Mutating an antibody against UPF0738 protein BCE_1319

The target is UPF0738 protein BCE_1319 from Bacillus cereus: MQNKIQVKSVEKRENALIFCAENSEIEVKELSARNHVLVDSDNLSFLYILENESSFIYVSIPHTCWEAMHEAMNNDVVMFVRVNDIEMELEGLKEEVEYLVENIEGNANYGEELVTAVEKVFL

The starting antibody Fv, numbered sequentially along each chain, is: VH: QITLKESGPTLVKPTQTLTLTCTVSGFSLTSYNVHWIRQPPGKALEWLGVIERNGNTYYNAAFMSRLTITKDNSKNQVVLTMNNMDPVDTATYYCARTDGYGFALAYWGQGTLVTVSS VL: DIQMTQSPSSLSASVGDRVTITCKASQDILYFLAWYQQKPGKAPKLLIYDASKRYTGVPDRFSGSGYGTDFTFTISSLQPEDIATYFCQQSIIYPLTFGQGTKLEIK

Predicted starting complex, target first:
Amino acid sequence: MQNKIQVKSVEKRENALIFCAENSEIEVKELSARNHVLVDSDNLSFLYILENESSFIYVSIPHTCWEAMHEAMNNDVVMFVRVNDIEMELEGLKEEVEYLVENIEGNANYGEELVTAVEKVFL
Amino acid sequence: QITLKESGPTLVKPTQTLTLTCTVSGFSLTSYNVHWIRQPPGKALEWLGVIERNGNTYYNAAFMSRLTITKDNSKNQVVLTMNNMDPVDTATYYCARTDGYGFALAYWGQGTLVTVSS
Amino acid sequence: DIQMTQSPSSLSASVGDRVTITCKASQDILYFLAWYQQKPGKAPKLLIYDASKRYTGVPDRFSGSGYGTDFTFTISSLQPEDIATYFCQQSIIYPLTFGQGTKLEIK
Repeated sequence: MQNKIQVKSVEKRENALIFCAENSEIEVKELSARNHVLVDSDNLSFLYILENESSFIYVSIPHTCWEAMHEAMNNDVVMFVRVNDIEMELEGLKEEVEYLVENIEGNANYGEELVTAVEKVFL
Repeated sequence: QITLKESGPTLVKPTQTLTLTCTVSGFSLTSYNVHWIRQPPGKALEWLGVIERNGNTYYNAAFMSRLTITKDNSKNQVVLTMNNMDPVDTATYYCARTDGYGFALAYWGQGTLVTVSS
Repeated sequence: DIQMTQSPSSLSASVGDRVTITCKASQDILYFLAWYQQKPGKAPKLLIYDASKRYTGVPDRFSGSGYGTDFTFTISSLQPEDIATYFCQQSIIYPLTFGQGTKLEIK
């Protein structure tokens, strides 16, 4: 089952950061934010959870986007994902990533590669 | 050393309210989420709910009408309150914490058996 | 809610055998699946997280694999101390849900 929305790039606007995702056959209009983020250690990514009544969809934010994300977090810039020309606010993303960074720092269960990548960007 | 320990009554009569306390050590309740899980004898684990670091709570829909989870960050205590106990609620009750990595539960208390009987 | 279905419900094997337990999720959970060992009268112990990663201190005879909806837990060479019930759990979303368990016995 492929319920993953892959972010490929970022677009900076005046007071917003847009995570630009690949086009997808996933029906985006009925999705809502769940305000939870998971770590995908194997792909060095954060996964933001979206849902509708029947399923969960995962927005993959790869480490290549993390510097822009960290800057947006530090400046309280609102963050969105765009897929199929639809933009959706990623509510709570800042708070969830801050929590994850605190838990990843120095934690061997995340694996050396992920820990290093996180520490390089977020400190 | 990270520890969690459940305490409270081991015998409760039907219709009474159960109050269990999870006392934690080795971490701050402002930094980690604490979950409650139960296991009826010989049966599967059932997730009851969570109180998150920021105070938000989420409950299993099957129990949410009679379940409350609260905490006191300064006392390192998380409290489960479950109203209107019934013999089917007889179970071992656990509190548990993630290792900050998704929702896998890395740290568990020893559990406390609560028997609901006349 | 995501239903987790485990197979088999019980299993008897000899010391040294390879043991395989499966878990199926009712919807795609990527690899956010955990495996627990529970001995009688004890709390569950986390063995595997993210489908395939061993938690700290877990012997390497325990392994896991899978992605999406189908997951496998393997004990490569069964030891006497491995008598326990084993559970899977999806670790992606609330409510957290568990498989019904597999009781493992030594014959």

All structures and binding outcomes here come from computation, not measurement.

We begin with H:Y101H, L:I92L and L:Y94F, where H: and L: mark the antibody's heavy and light chains and target residues go unprefixed. H:Y101 makes a backbone hydrogen bond to Y110, L:I92 rests against L38 and Y58, and L:Y94 lies against H36 while its backbone bonds to R34. How should this candidate rank against its parent, the starting design?

Below it, by prediction. The histidine keeps the backbone bond and contacts N109 and Y110, but the leucine shifts to F56 and the phenylalanine only grazes R34. The light-chain losses may be responsible, though no single mutation can be blamed.

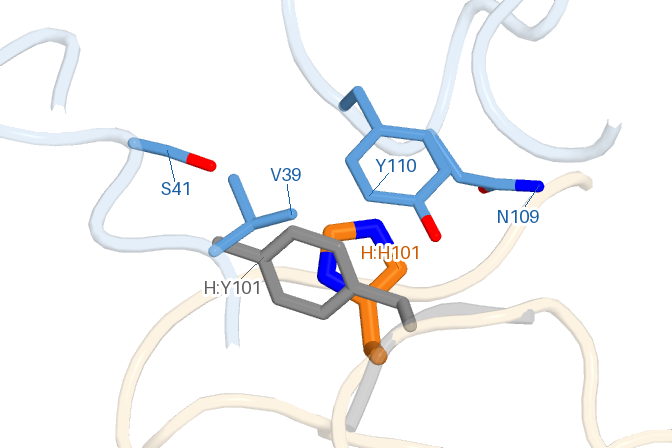
H:Y101H is shown near N109 and Y110, with the old side chain gray, the new one orange and target residues blue. Dashes in these pictures mark polar contacts in a single prediction; only those that persist from model to model count as bonds in the text.

H:Y32, in CDR-H1, only brushes N103. Should we expect H:Y32K to boost binding?

Yes, a boost is predicted, and this candidate becomes the parent. The lysine hydrogen-bonds to N103, probably because its flexible side chain can bring a donor to that helix residue's amide.

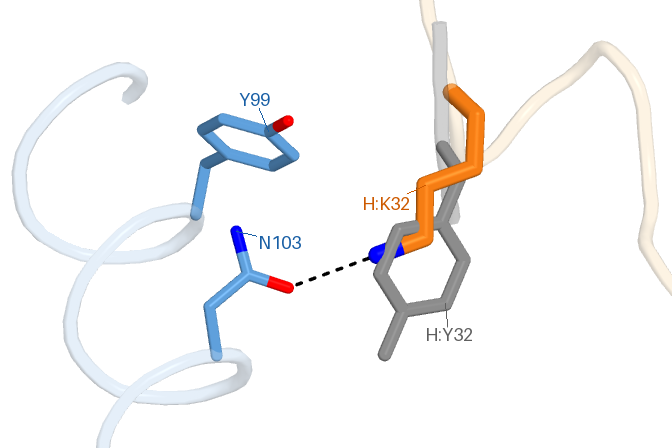
H:Y32K is shown with target residues Y99 and N103.

In CDR-H2, the ring of H:Y58 leans on H36. Does the H:Y58Q candidate hold the target more tightly?

Seemingly not; its modelled grip loosens. Glutamine hardly reaches R34, and H36 also loses its contacts with H:E52 and L:Y94. The tyrosine may organize a cluster around this target histidine.

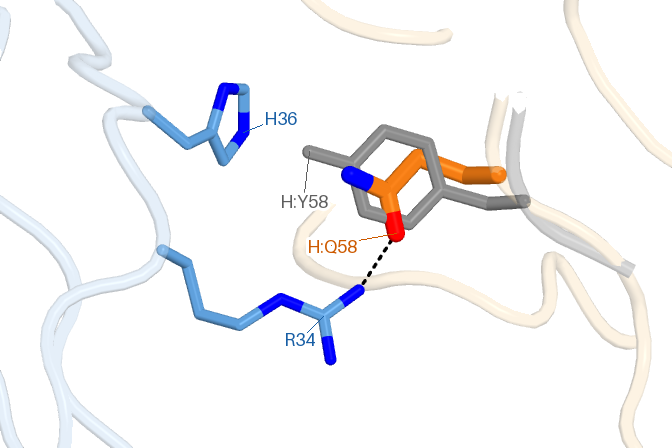
H:Y58Q is shown with target residues R34 and H36.

H:Y58R replaces that same ring beside H36 with a long, positive side chain. Does this candidate bind more tightly than the parent?

No; predicted binding is weaker. Arginine hydrogen-bonds to the backbone of R34 but brings two positive charges close together, and the bond from H:E52 to H36 disappears again. Since uncharged glutamine also falls short, losing the ring is the likelier shared cause.

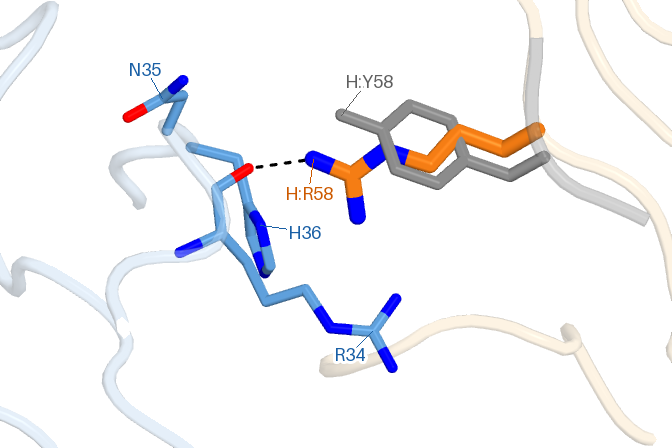
H:Y58R is shown with target residues R34, N35 and H36.

L:I93, in CDR-L3, nestles against R34 and F56. Would you call L:I93W beneficial, detrimental or neutral?

Detrimental, in the prediction. Tryptophan keeps both partners and adds H36, but the losses include H:E52's bond to H36 and H:F103's contact with L38. The larger ring may be unsettling its neighbors.

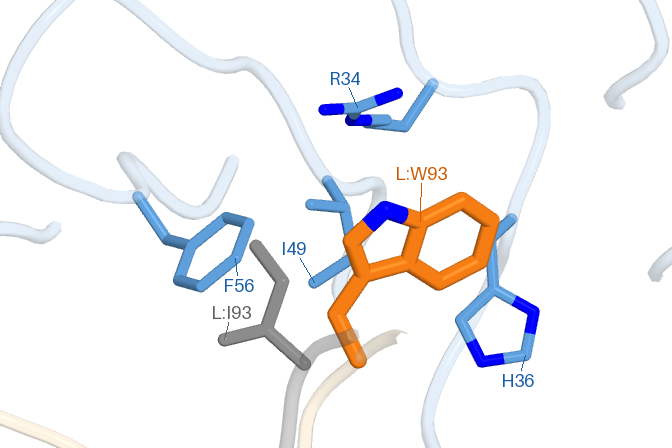
L:I93W is shown with target residues R34, H36, I49 and F56.

L:F32, in CDR-L1, sits against the strand residues L38 and L47. Where should L:F32M, which keeps the position hydrophobic, rank against the parent?

Far below it in predicted binding. No reliable bound arrangement emerges, so there are no new contacts to inspect. Plausibly the two leucines need a flat, rigid partner that flexible methionine cannot supply.

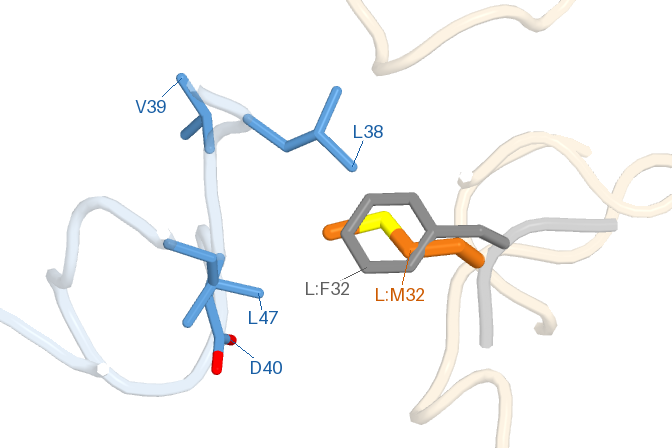
L:F32M is shown with target residues L38, V39, D40 and L47.

Now take H:E52K, H:G100R and H:G102R together. H:E52 hydrogen-bonds to H36, the backbone of H:G100 bonds to Y110, and H:G102 skims L38. Should we expect a boost?

No, expect a steep decline. The antibody can no longer be placed with confidence. Two arginines may crowd CDR-H3, and the charge reversal may cost the bond to H36, but these effects cannot be separated.

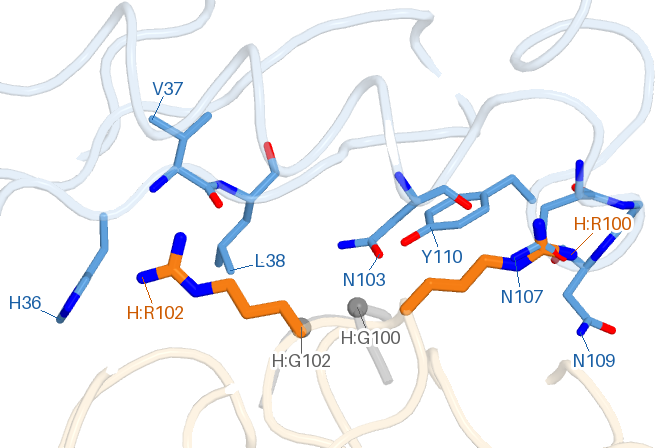
H:G100R and H:G102R are laid onto the parent's pose, near target residues including L38, N107 and Y110.

L:L30 lies against target Y58, L:T56 lightly touches N109, and L:I93 contacts R34 and F56. Does a candidate with L:L30G, L:T56L and L:I93R hold on more tightly?

Seemingly not; its computed grip loosens greatly, and its position on the target is uncertain. Glycine removes a hydrophobic side chain and arginine puts positive charge near R34, either of which could contribute.

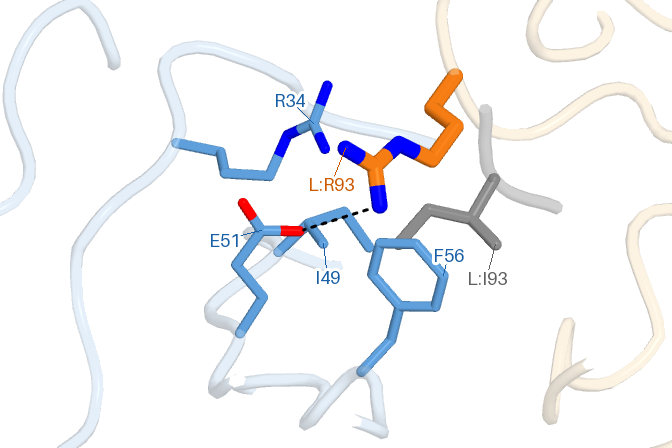
L:I93R is shown with target residues R34, I49, E51 and F56.

Consider H:R53V, H:D99Y and L:F32W. H:R53 forms a salt bridge with E96 and lies along target Y99, H:D99 grazes Y110, and L:F32 meets L38 and L47. Is binding tighter with these mutations?

No; it is predicted to be much weaker, with no dependable model of the complex. Valine cannot keep the salt bridge, and tryptophan may fit the leucines poorly, but neither effect is isolated here.

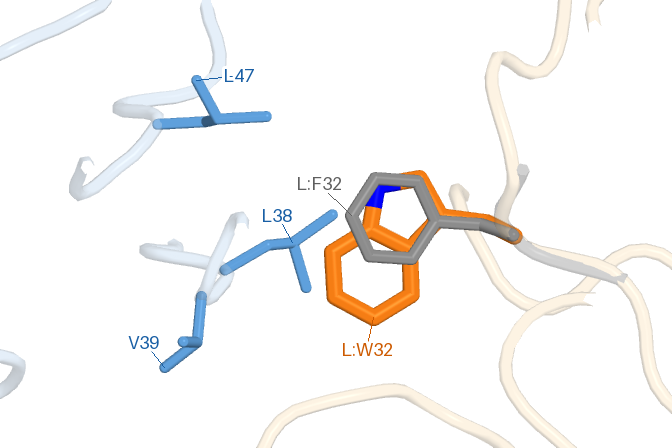
L:F32W is laid onto the parent's pose beside target residues L38, V39 and L47.

In the current parent, H:Y101 hydrogen-bonds to N109 and rests against both N109 and Y110. Which label suits H:Y101L: beneficial, detrimental or neutral?

Beneficial, as computed, so it joins H:Y32K in the parent. Leucine gives up the hydrogen bond but keeps the packing, while L:Y49, L:Y55 and L:T56 gain contacts with N109 and L:Q27 eases away from F56. A compact nonpolar side chain may let the light chain settle around this target loop.

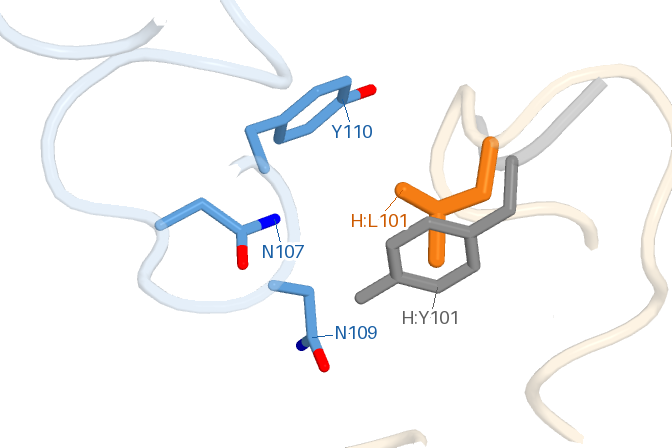
H:Y101L is shown with target residues N107, N109 and Y110.

H:N33 makes only glancing contact with target Y99. How should H:N33V rank against the new parent?

Below it, the prediction says. Valine engages Y99 no better, and H:Y58 loses its packing against H36. The local contacts do not explain the decline.

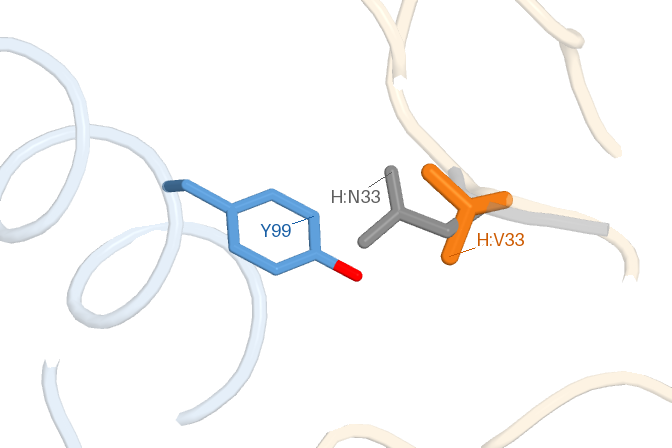
H:N33V is shown with target residue Y99.

L:Q27N, L:Y49S and L:Y94A all shorten side chains. L:Q27 skims S54, S55 and F56; L:Y49 lies against N109 and bonds to its backbone; L:Y94 contacts H36 and makes a backbone bond to R34. Should we expect binding to improve?

No, expect a decline. Asparagine stays marginal, serine makes no lasting contact, and alanine keeps only the backbone bond. H:E52 and H:Y58 also let go of H36, and H:R53 loses its salt bridge. Removing the two tyrosines is a likely cause, though neither removal is tested alone.

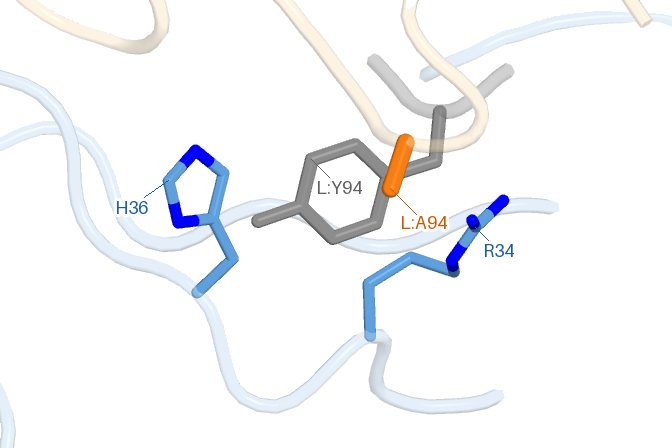
L:Y94A is shown with target residues R34 and H36.

H:S31 scarcely reaches Y99 and E102 on the target helix. Does H:S31L tighten the hold?

Seemingly not; the predicted grip stays similar, and the parent is kept. Leucine now rests against E102, while F56 trades contact with L:I92 for L:Q27. A nonpolar group probably gains little beside a charged glutamate.

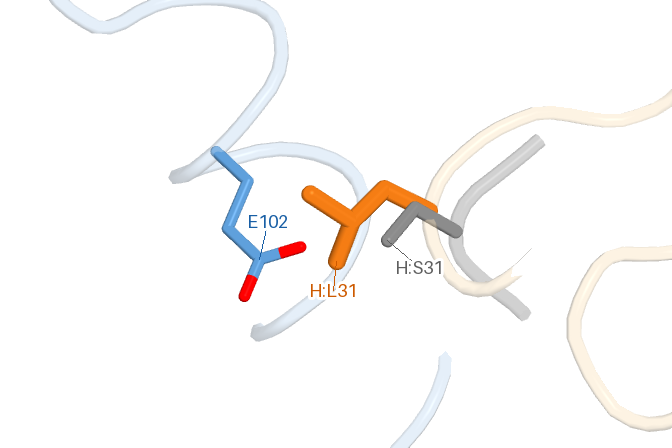
H:S31L is shown with target residue E102.

Now combine H:S31K, H:N33H and H:R53Y. H:S31 brushes Y99 and E102, H:N33 brushes Y99, and H:R53 lies along Y99 while forming its salt bridge with E96. Does this candidate bind more tightly than the parent?

Yes, it is predicted to, and all three mutations are kept. Lysine forms a salt bridge with E102, histidine settles against Y99, and tyrosine contacts E95 and Y99 while hydrogen-bonding to E96. H:D99 also gains a hydrogen bond to N107. Charge pairing and ring packing appear to suit this helix, but the credit belongs to the set.

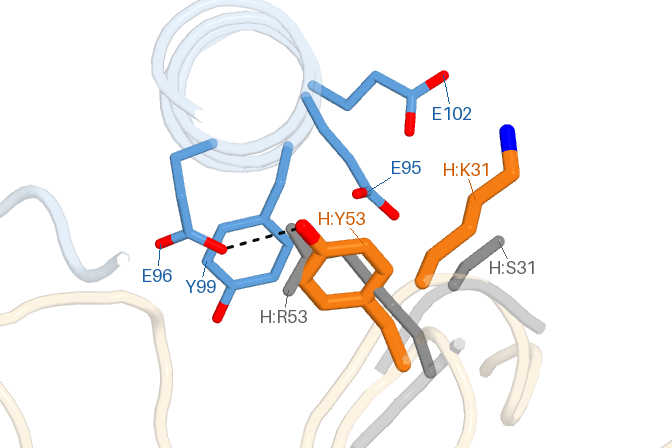
H:R53Y and H:S31K are shown with target residues E95, E96, Y99 and E102.

The best design carries H:S31K, H:Y32K, H:N33H, H:R53Y and H:Y101L, has a confidently modelled interface, and is predicted to bind far better than the start: VH: QITLKESGPTLVKPTQTLTLTCTVSGFSLTKKHVHWIRQPPGKALEWLGVIEYNGNTYYNAAFMSRLTITKDNSKNQVVLTMNNMDPVDTATYYCARTDGLGFALAYWGQGTLVTVSS VL: DIQMTQSPSSLSASVGDRVTITCKASQDILYFLAWYQQKPGKAPKLLIYDASKRYTGVPDRFSGSGYGTDFTFTISSLQPEDIATYFCQQSIIYPLTFGQGTKLEIK

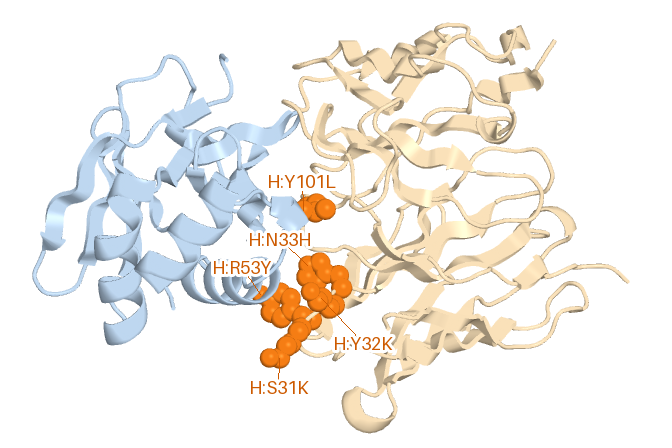
The final complex is shown with the target pale blue, the antibody pale orange and the mutated side chains as orange spheres.

What, then, does this target want? Along the helix from E95 to N103, the predictions favor a hydrogen-bond donor for N103, supplied by H:K32, and, as a group, positive H:K31 opposite E102 with the rings of H:H33 and H:Y53 against Y99. At N109 and Y110, they favor compact, nonpolar H:L101, accompanied by backbone bonds from CDR-H3 and contacts from L:Y49, L:Y55 and L:T56.

Over the strands, the predictions favor keeping what is there: L:F32 against L38 and L47, aromatic H:Y58 beside H36 along with H:E52 and L:Y94, and moderately sized L:I93 by R34. They argue against giving up the rings of L:F32 or H:Y58, enlarging L:I93, or putting valine at heavy position 33. Less certainly, because those mutations came together with a charge reversal, they also discourage replacing the CDR-H3 glycines with arginines.